Nanobody replacements against a Chloroflexota virulence factor domain

The nanobody covered a patch of its target, a virulence factor domain-containing protein from Chloroflexota, where helices lie alongside strands. Exposed aromatic and aliphatic side chains shared this surface with polar and charged ones.

Target sequence, possibly one domain of the protein: MATIRIMYWKEIPVQIQILDGPNSKSIQLDSRFQEGVDAIAMFDGSAGTDAYIDSWHWGKEQNITTNAETESKNLADQYNKNFPNDFVKRIRDLHRSGTRKPSPGAVDHWLN

Starting nanobody: QVQLVESGGGLVQAGGSLRLSCTASGRTVSDFIMAWFRQAPGKEREFLATVLPNSDRTYYMDSVKGRFTISRDKGKNTVYLQMDSLKPEDTAVYYCTALDLDDDNTYYWGQGTQVTVSS

Predicted structure:
Amino acid sequence: MATIRIMYWKEIPVQIQILDGPNSKSIQLDSRFQEGVDAIAMFDGSAGTDAYIDSWHWGKEQNITTNAETESKNLADQYNKNFPNDFVKRIRDLHRSGTRKPSPGAVDHWLN
Amino acid sequence: QVQLVESGGGLVQAGGSLRLSCTASGRTVSDFIMAWFRQAPGKEREFLATVLPNSDRTYYMDSVKGRFTISRDKGKNTVYLQMDSLKPEDTAVYYCTALDLDDDNTYYWGQGTQVTVSS
């Protein structure tokens, strides 16, 4: 049995980790996600401060009872392909309107 | 439960280069967000660069981007900070940190290594 979890910077996903006993493996999401972290960190004042480092968190863990390699690749593909290309703009808009929730999973519904 | 030891500091002339090392014991550097900070006398601690767990993904502050490079050698359980084109304002004590996301974002700090850049 393996566990899958997503590393977020605030609400932005960047990496999927697979935990299988003492072993761990990681899948990096497309570079556009880290680029988005960089852009939003500059926008919201996190860049250049301890807030940048303090904002990394794991999301909710999911237990995997089937082929963890296949399921984690499918999850990564879902984020890479379906997470909105304009997510940086969307986050900026939410921030300016005072409705941004900068926490893991807050914008994962955008995959739909 | 991880110990960090920095080395590689010293005196260098402006325009020169140094490579700092941060060797971990107890746990692997790949499990942490590894970062470098520095602090000059009378100034606040400054974040410089970071590398993500189990990844080559990095982030740099504008003040050092293009001049400093953070990297990881998993086999030696060591993180490096390659510092090029050094300036007198880079004079500071440099600290390696490990941020443990699995332990409530606990920071582990090394004792620091002095870098002095003469004009």

The structures and binding effects described here, however reasonable they look, were computed and never measured. Numbering runs sequentially along each chain and follows no antibody scheme. Each design was made from the working design, the best one so far, and compared with it.

The first design combined the binder replacements S55K and Y107I, and the calculation strongly disfavored it. Ser55 in CDR2 had hydrogen-bonded to the target's Gln28, while Tyr107 in CDR3 had rested on target Ile53 and hydrogen-bonded to Asp54. Isoleucine cannot make that bond, but no reliable complex emerged to show which replacement did the damage.

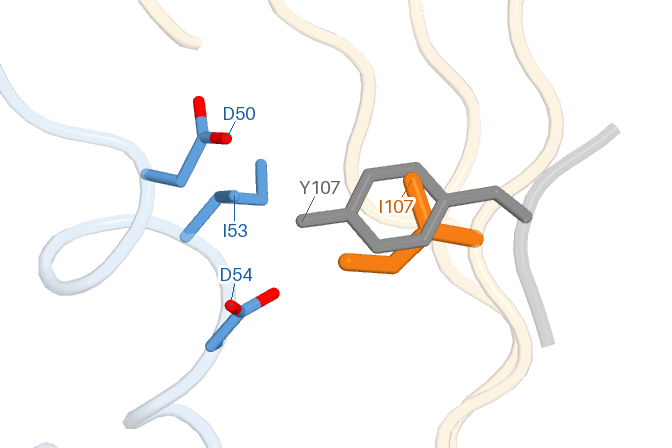
Y107I near target Asp50, Ile53 and Asp54, with the old side chain gray, the new one orange and target residues blue. These views use one predicted model apiece and draw its polar contacts as dashes; a bond that most other predictions lack is treated as absent in the text.

N54D with D102Y was disfavored. The binder's Asn54 had only grazed the target, whereas its Asp102 had formed a salt bridge with target Arg5 and a hydrogen bond to Trp58. Losing that charge pair is a plausible cause, although the model could not place the variant with confidence.

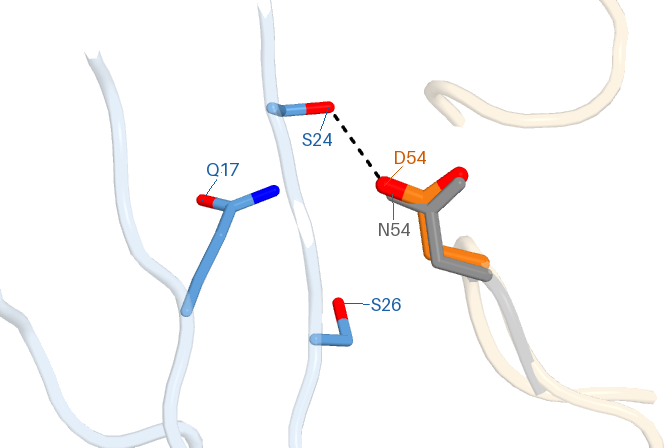
N54D beside target Gln17, Ser24 and Ser26.

Next came I33T, R57E and N105I, a strongly disfavored set. Ile33 in CDR1 had packed against target Ile53 and Trp56, and the binder's Arg57 and Asn105 had hydrogen-bonded to the target backbone at Leu29 and Trp56, respectively. Neither glutamate nor isoleucine has a side chain that donates such bonds. The binding mode became uncertain.

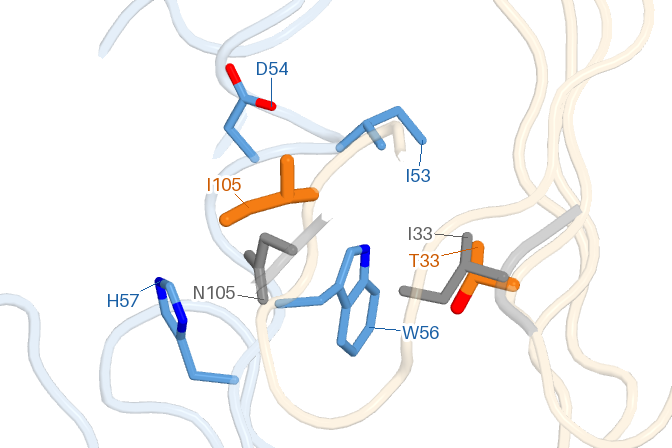
N105I and I33T laid onto the working design's pose, near target Ile53, Asp54, Trp56 and His57.

The calculation disfavored Y59F, L99D and N105K together. Binder Tyr59 had lain against target Asp38 and Tyr52, Leu99 against target Ile53, and Asn105 had bonded to the target backbone. Aspartate at 99 put a charge where a hydrophobic contact had been, which may have been costly, but there was no trustworthy pose to check.

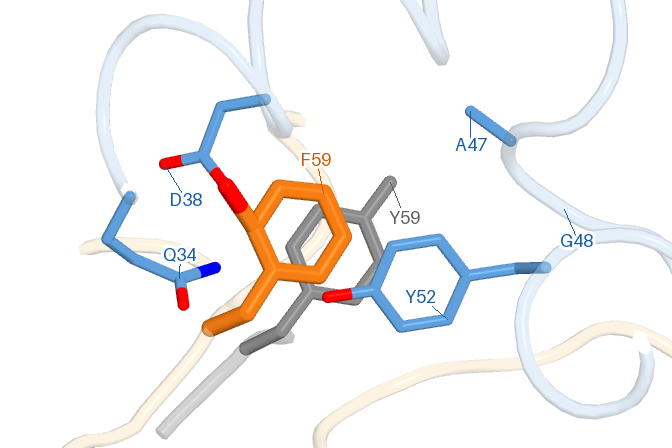
Y59F among target Gln34, Asp38, Ala47, Gly48 and Tyr52.

A design with I33L, Y59R and Y107R was favored and became the working design. Leu33 kept isoleucine's contacts with target Ile53 and Trp56. Arg59 exchanged tyrosine's packing for a salt bridge to target Asp38, plus packing and a hydrogen bond with Gln34. Arg107 formed salt bridges with target Asp50 and Asp54, and the binder's framework Phe47 gained packing and a backbone hydrogen bond with target Gly48. Positive charges facing acidic helices offer a likely explanation, though no single replacement could be credited.

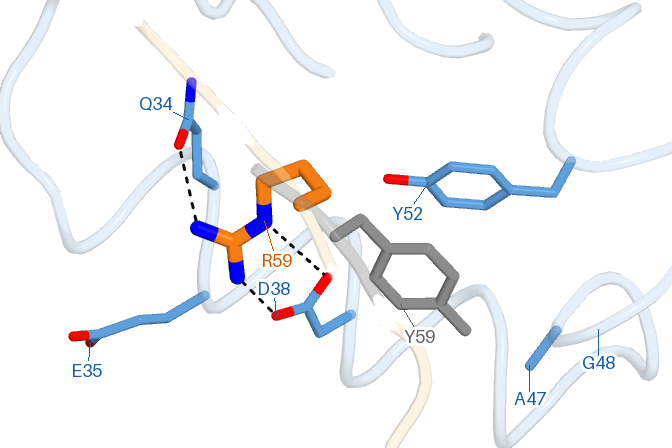
Y59R with target Gln34, Glu35, Asp38 and Tyr52.

Adding L101M and N105Y, both in CDR3, was strongly favored, and the pair was carried forward. In the working design, Leu101 had touched target Trp56, His57 and Trp58, and the longer, flexible methionine also reached Met7. Asn105 had hydrogen-bonded to target His57 and the backbone of Asp54 and Trp56, whereas tyrosine packed against His57 and bonded to the backbone of Trp58. Binder Arg107 also settled onto target Ile53, and Phe47 onto target Thr49. Together the replacements seemed to cover the aromatic strand more fully.

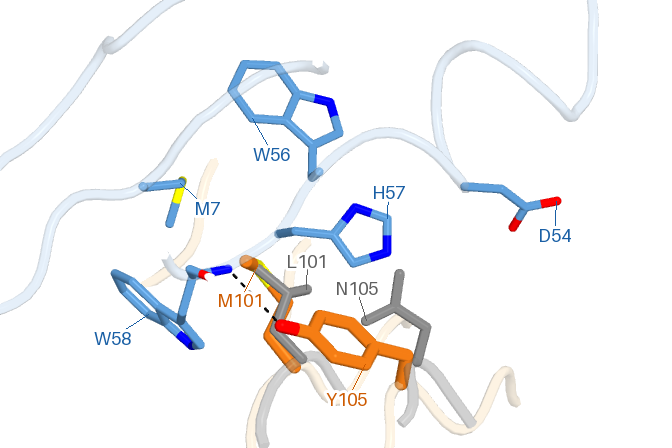
L101M and N105Y against target Met7, Asp54, Trp56, His57 and Trp58.

P53N, L99F and D102R were strongly disfavored as a group. Binder Pro53 had sat on target Met7, and Leu99 on target Ile53. Arginine at 102 turned the acidic partner of target Arg5 into a like charge, so repulsion was one suspect, but the prediction gave no dependable arrangement.

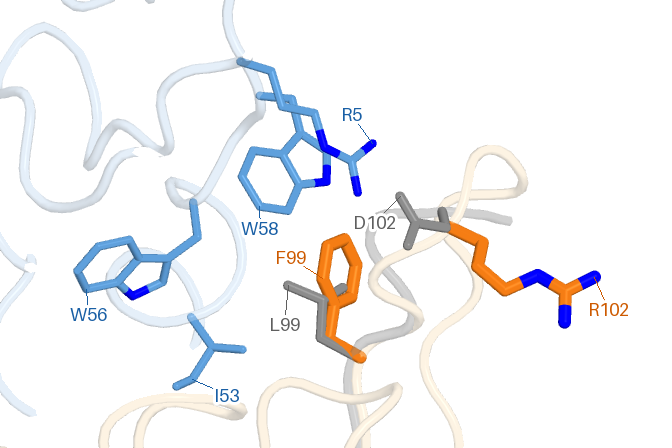
L99F and D102R laid onto the working design's pose, near target Arg5, Ile53, Trp56 and Trp58.

T50F, alone in CDR2, was disfavored by the calculation. The binder's threonine had hardly reached target Tyr52 and Ile53, and phenylalanine packed against both as well as Trp56. However, binder Phe47 lost its contact with target Thr49, and Met61 its contact with target Tyr52. The ring may have filled space at the expense of the neighboring framework's fit.

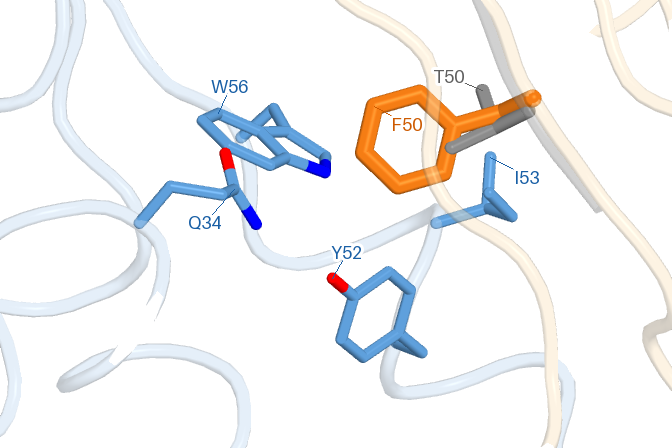
T50F facing target Gln34, Tyr52, Ile53 and Trp56.

With P53I and L99V the calculation was essentially indifferent, so the working design stayed. The binder's new Ile53 kept proline's packing on target Met7 and made a backbone hydrogen bond to Gln15, while the shorter Val99 nearly lost touch with the target's Ile53. Binder Asn54 gained a backbone bond to target Gln28, and Met61 left target Tyr52. Gains and losses may have cancelled.

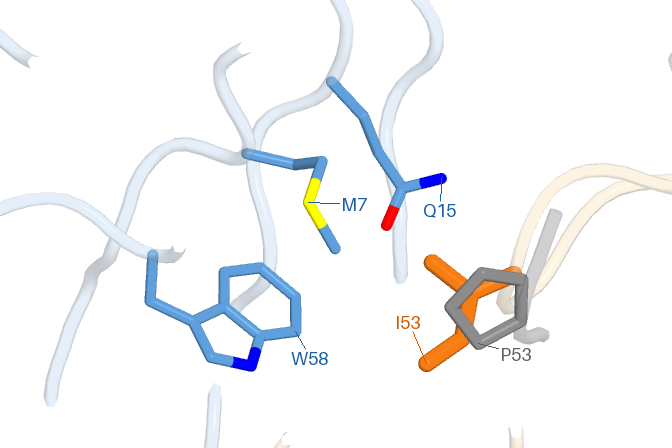
P53I near target Met7, Gln15 and Trp58.

The combination of T50N, M101I and R107H was strongly disfavored and yielded no convincing complex. Binder Thr50 had made little contact, but Met101 had spanned target Met7 and the aromatic strand, and Arg107 had paired with target Asp50 and Asp54. Isoleucine is shorter than methionine and histidine is mostly uncharged, so both sites may have suffered.

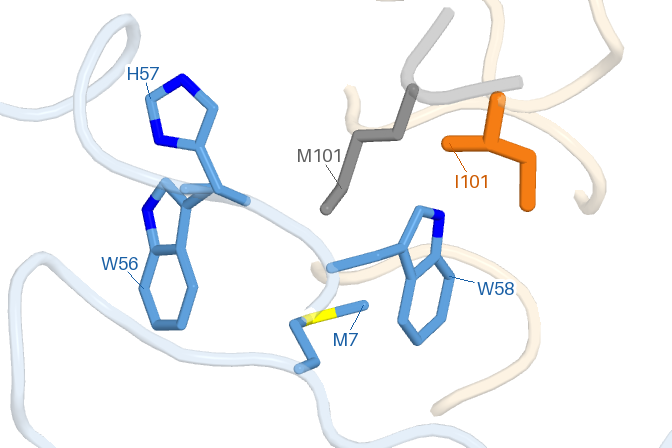
M101I laid onto the working design's pose, by target Met7, Trp56, His57 and Trp58.

The calculation came out strongly against L33N, T50F and L99F. The binder's leucines had both packed on target Ile53, with Thr50 just brushing it. A polar amide and two bulky rings perhaps suited this hydrophobic spot poorly. The pose was unresolved, and only T50F had been shown to be unfavorable by itself.

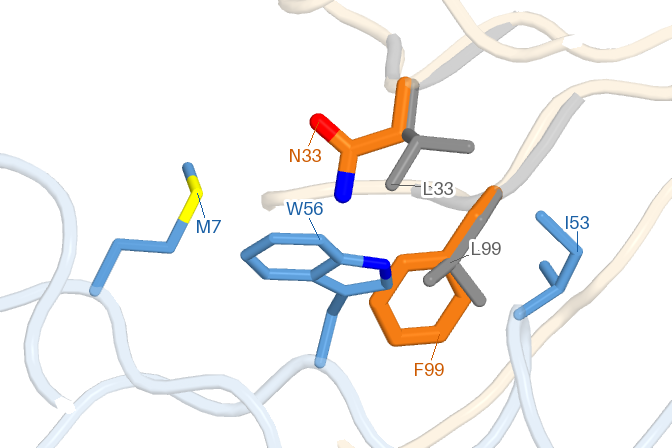
L99F and L33N laid onto the working design's pose, around target Met7, Ile53 and Trp56.

R59N plus Y105W was strongly disfavored. Asn59 hydrogen-bonded to target Gln34, Asp38 and Tyr52 but gave up arginine's salt bridge to Asp38. Trp105 still packed on target His57, yet lacked tyrosine's bond to the Trp58 backbone. Binder Asn54 gained a bond to target Ser24, while Phe47 left target Thr49. The new neutral bonds apparently could not make up for the losses.

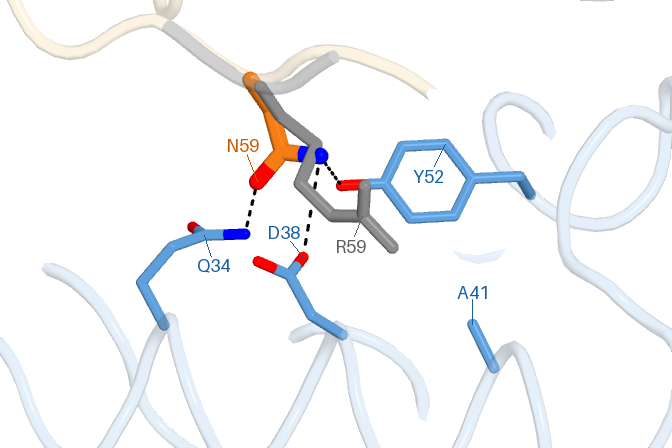
R59N with target Gln34, Asp38, Ala41 and Tyr52.

Pairing T50G with Y105V was also strongly disfavored, and the model found no clear placement. Glycine removed a binder side chain that had scarcely met target Tyr52 and Ile53. Valine removed the ring that had lain on target His57 and the hydroxyl available to the Trp58 backbone. That looked like the larger loss, though glycine could also have loosened CDR2.

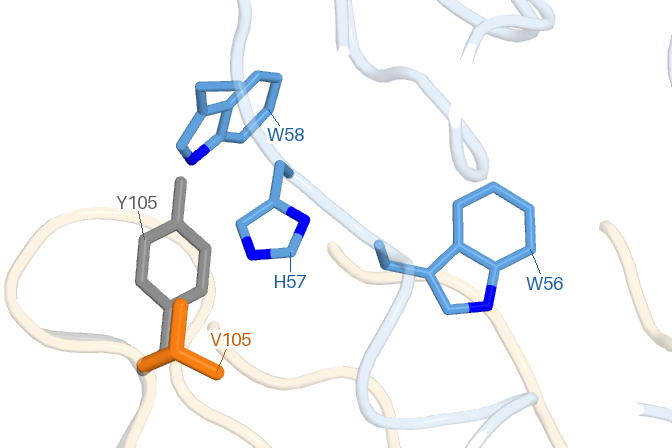
Y105V laid onto the working design's pose, beside target Trp56, His57 and Trp58.

A35V, R57F and M101Y made a strongly disfavored design. Binder Ala35 had packed against target Ile53, Arg57 had bonded to the target's Leu29 backbone, and Met101 had fitted between target Met7 and the aromatic strand. Added bulk or the missing hydrogen-bond donor could have been responsible, but the geometry was too uncertain to tell.

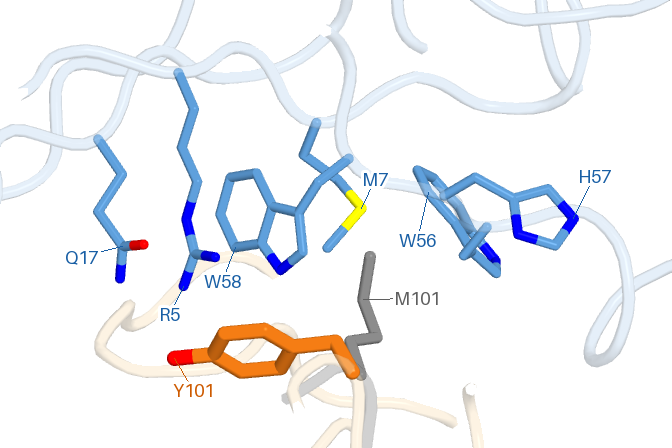
M101Y near target Arg5, Met7, Trp56, His57 and Trp58.

The calculation strongly disfavored P53Y, R57I and M101W. Binder Tyr53 lay on target Gln17 and Trp58 instead of Met7. Ile57 kept the packing on target Gln28 without the bond to Leu29, and Trp101 lost methionine's contact with target His57. Binder Asp102 no longer bonded to target Trp58, and Phe47 and Met61 each lost packing, suggesting that the large rings disturbed the wider fit.

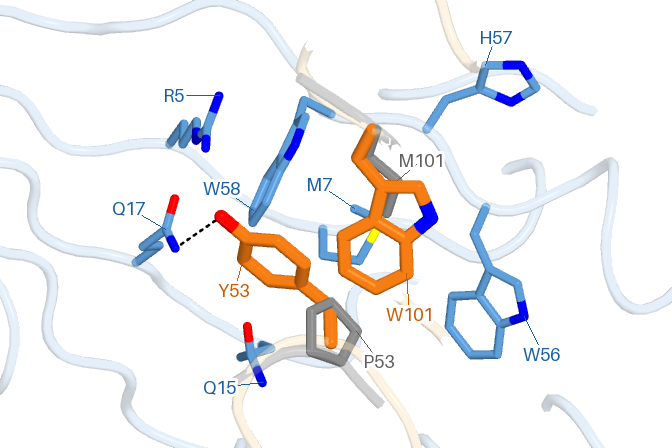
M101W and P53Y among target Met7, Gln17, Trp56, His57 and Trp58.

R57S with M101A was strongly disfavored too. Ser57 hydrogen-bonded to target Gln28 but no longer to the Leu29 backbone, and Ala101 retained only target Trp58 from methionine's contacts. Binder Asn54 and Ser55 found new bonds to the target's strands, while Leu99 lost its packing on target Ile53 and Asp102 its bond to target Trp58. The small side chains probably left too much surface uncovered.

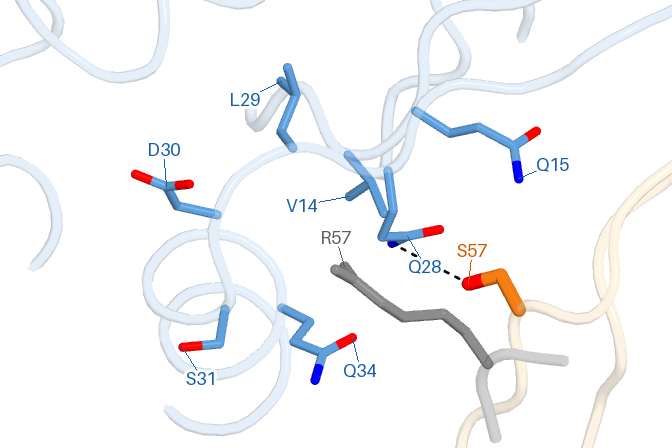
R57S near target Gln15, Gln28, Leu29 and Gln34.

L33V on its own was favored by the calculation and was kept in the working design. Leucine had packed on target Ile53 and Trp56, whereas valine touched only Trp56. Meanwhile, binder Pro53 and Asn54 gained backbone hydrogen bonds to target Gln15 and Ser26, respectively. The direct contacts did not explain the gain, but a smaller hydrophobic residue may have let CDR2 sit better against the strands.

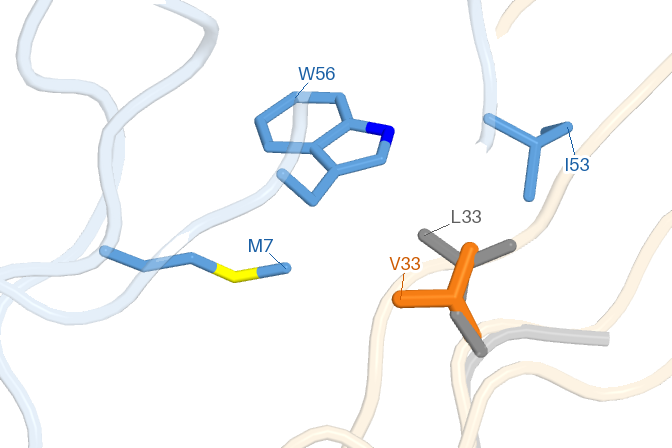
L33V beside target Met7, Ile53 and Trp56.

L52Y, N54H and R57L together were strongly disfavored. Binder Tyr52 preserved the packing on target Trp56, and His54 the backbone bond to target Ser26. Leu57 still touched target Gln28 and Gln34 but lost arginine's hydrogen bonds to Gln34 and the Leu29 backbone. Binder Pro53 also lost its bond to target Gln15, and Phe47 and Met61 shed packing. The missing polar bonds may have mattered most, though the design did not isolate them.

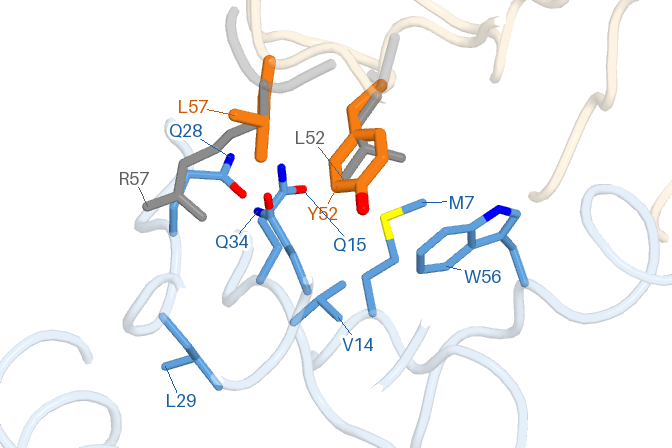
L52Y and R57L near target Gln28, Leu29, Gln34 and Trp56.

The best design overall therefore carried I33V, Y59R, L101M, N105Y and Y107R. The calculation strongly favored it over the starting nanobody and modelled its interface with confidence.

Final nanobody: QVQLVESGGGLVQAGGSLRLSCTASGRTVSDFVMAWFRQAPGKEREFLATVLPNSDRTRYMDSVKGRFTISRDKGKNTVYLQMDSLKPEDTAVYYCTALDMDDDYTRYWGQGTQVTVSS

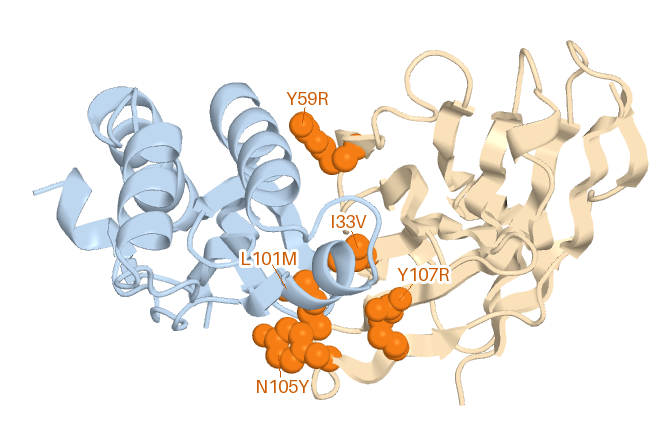
The whole final complex, with the target pale blue, the binder pale orange and side chains that differ from the start as orange spheres.

The predictions favored a binder with a closely fitted hydrophobic center and matching charges around it. Binder Val33 and Leu52 covered target Trp56, Ala35 and Leu99 met target Ile53, and framework Phe37, Phe47 and Met61 lay along the stretch from target Ala47 to Ile53. Flexible Met101 suited target Met7 and the aromatic strand, with Tyr105 offering a ring to target His57 and a hydrogen bond to the Trp58 backbone. Around them, binder Arg45, Arg59 and Arg107 answered the target's Asp38, Asp50 and Asp54, Asp102 paired with target Arg5, and Arg57 bonded to target Leu29 and Gln34.

The predictions argued against phenylalanine at binder position 50. They also disfavored every design that made 33 polar, replaced Arg57 or Asp102, or moved away from Arg59, Met101, Tyr105 or Arg107 once these were in place. Those replacements all came in combination, so they are weaker warnings than the isolated result at position 50.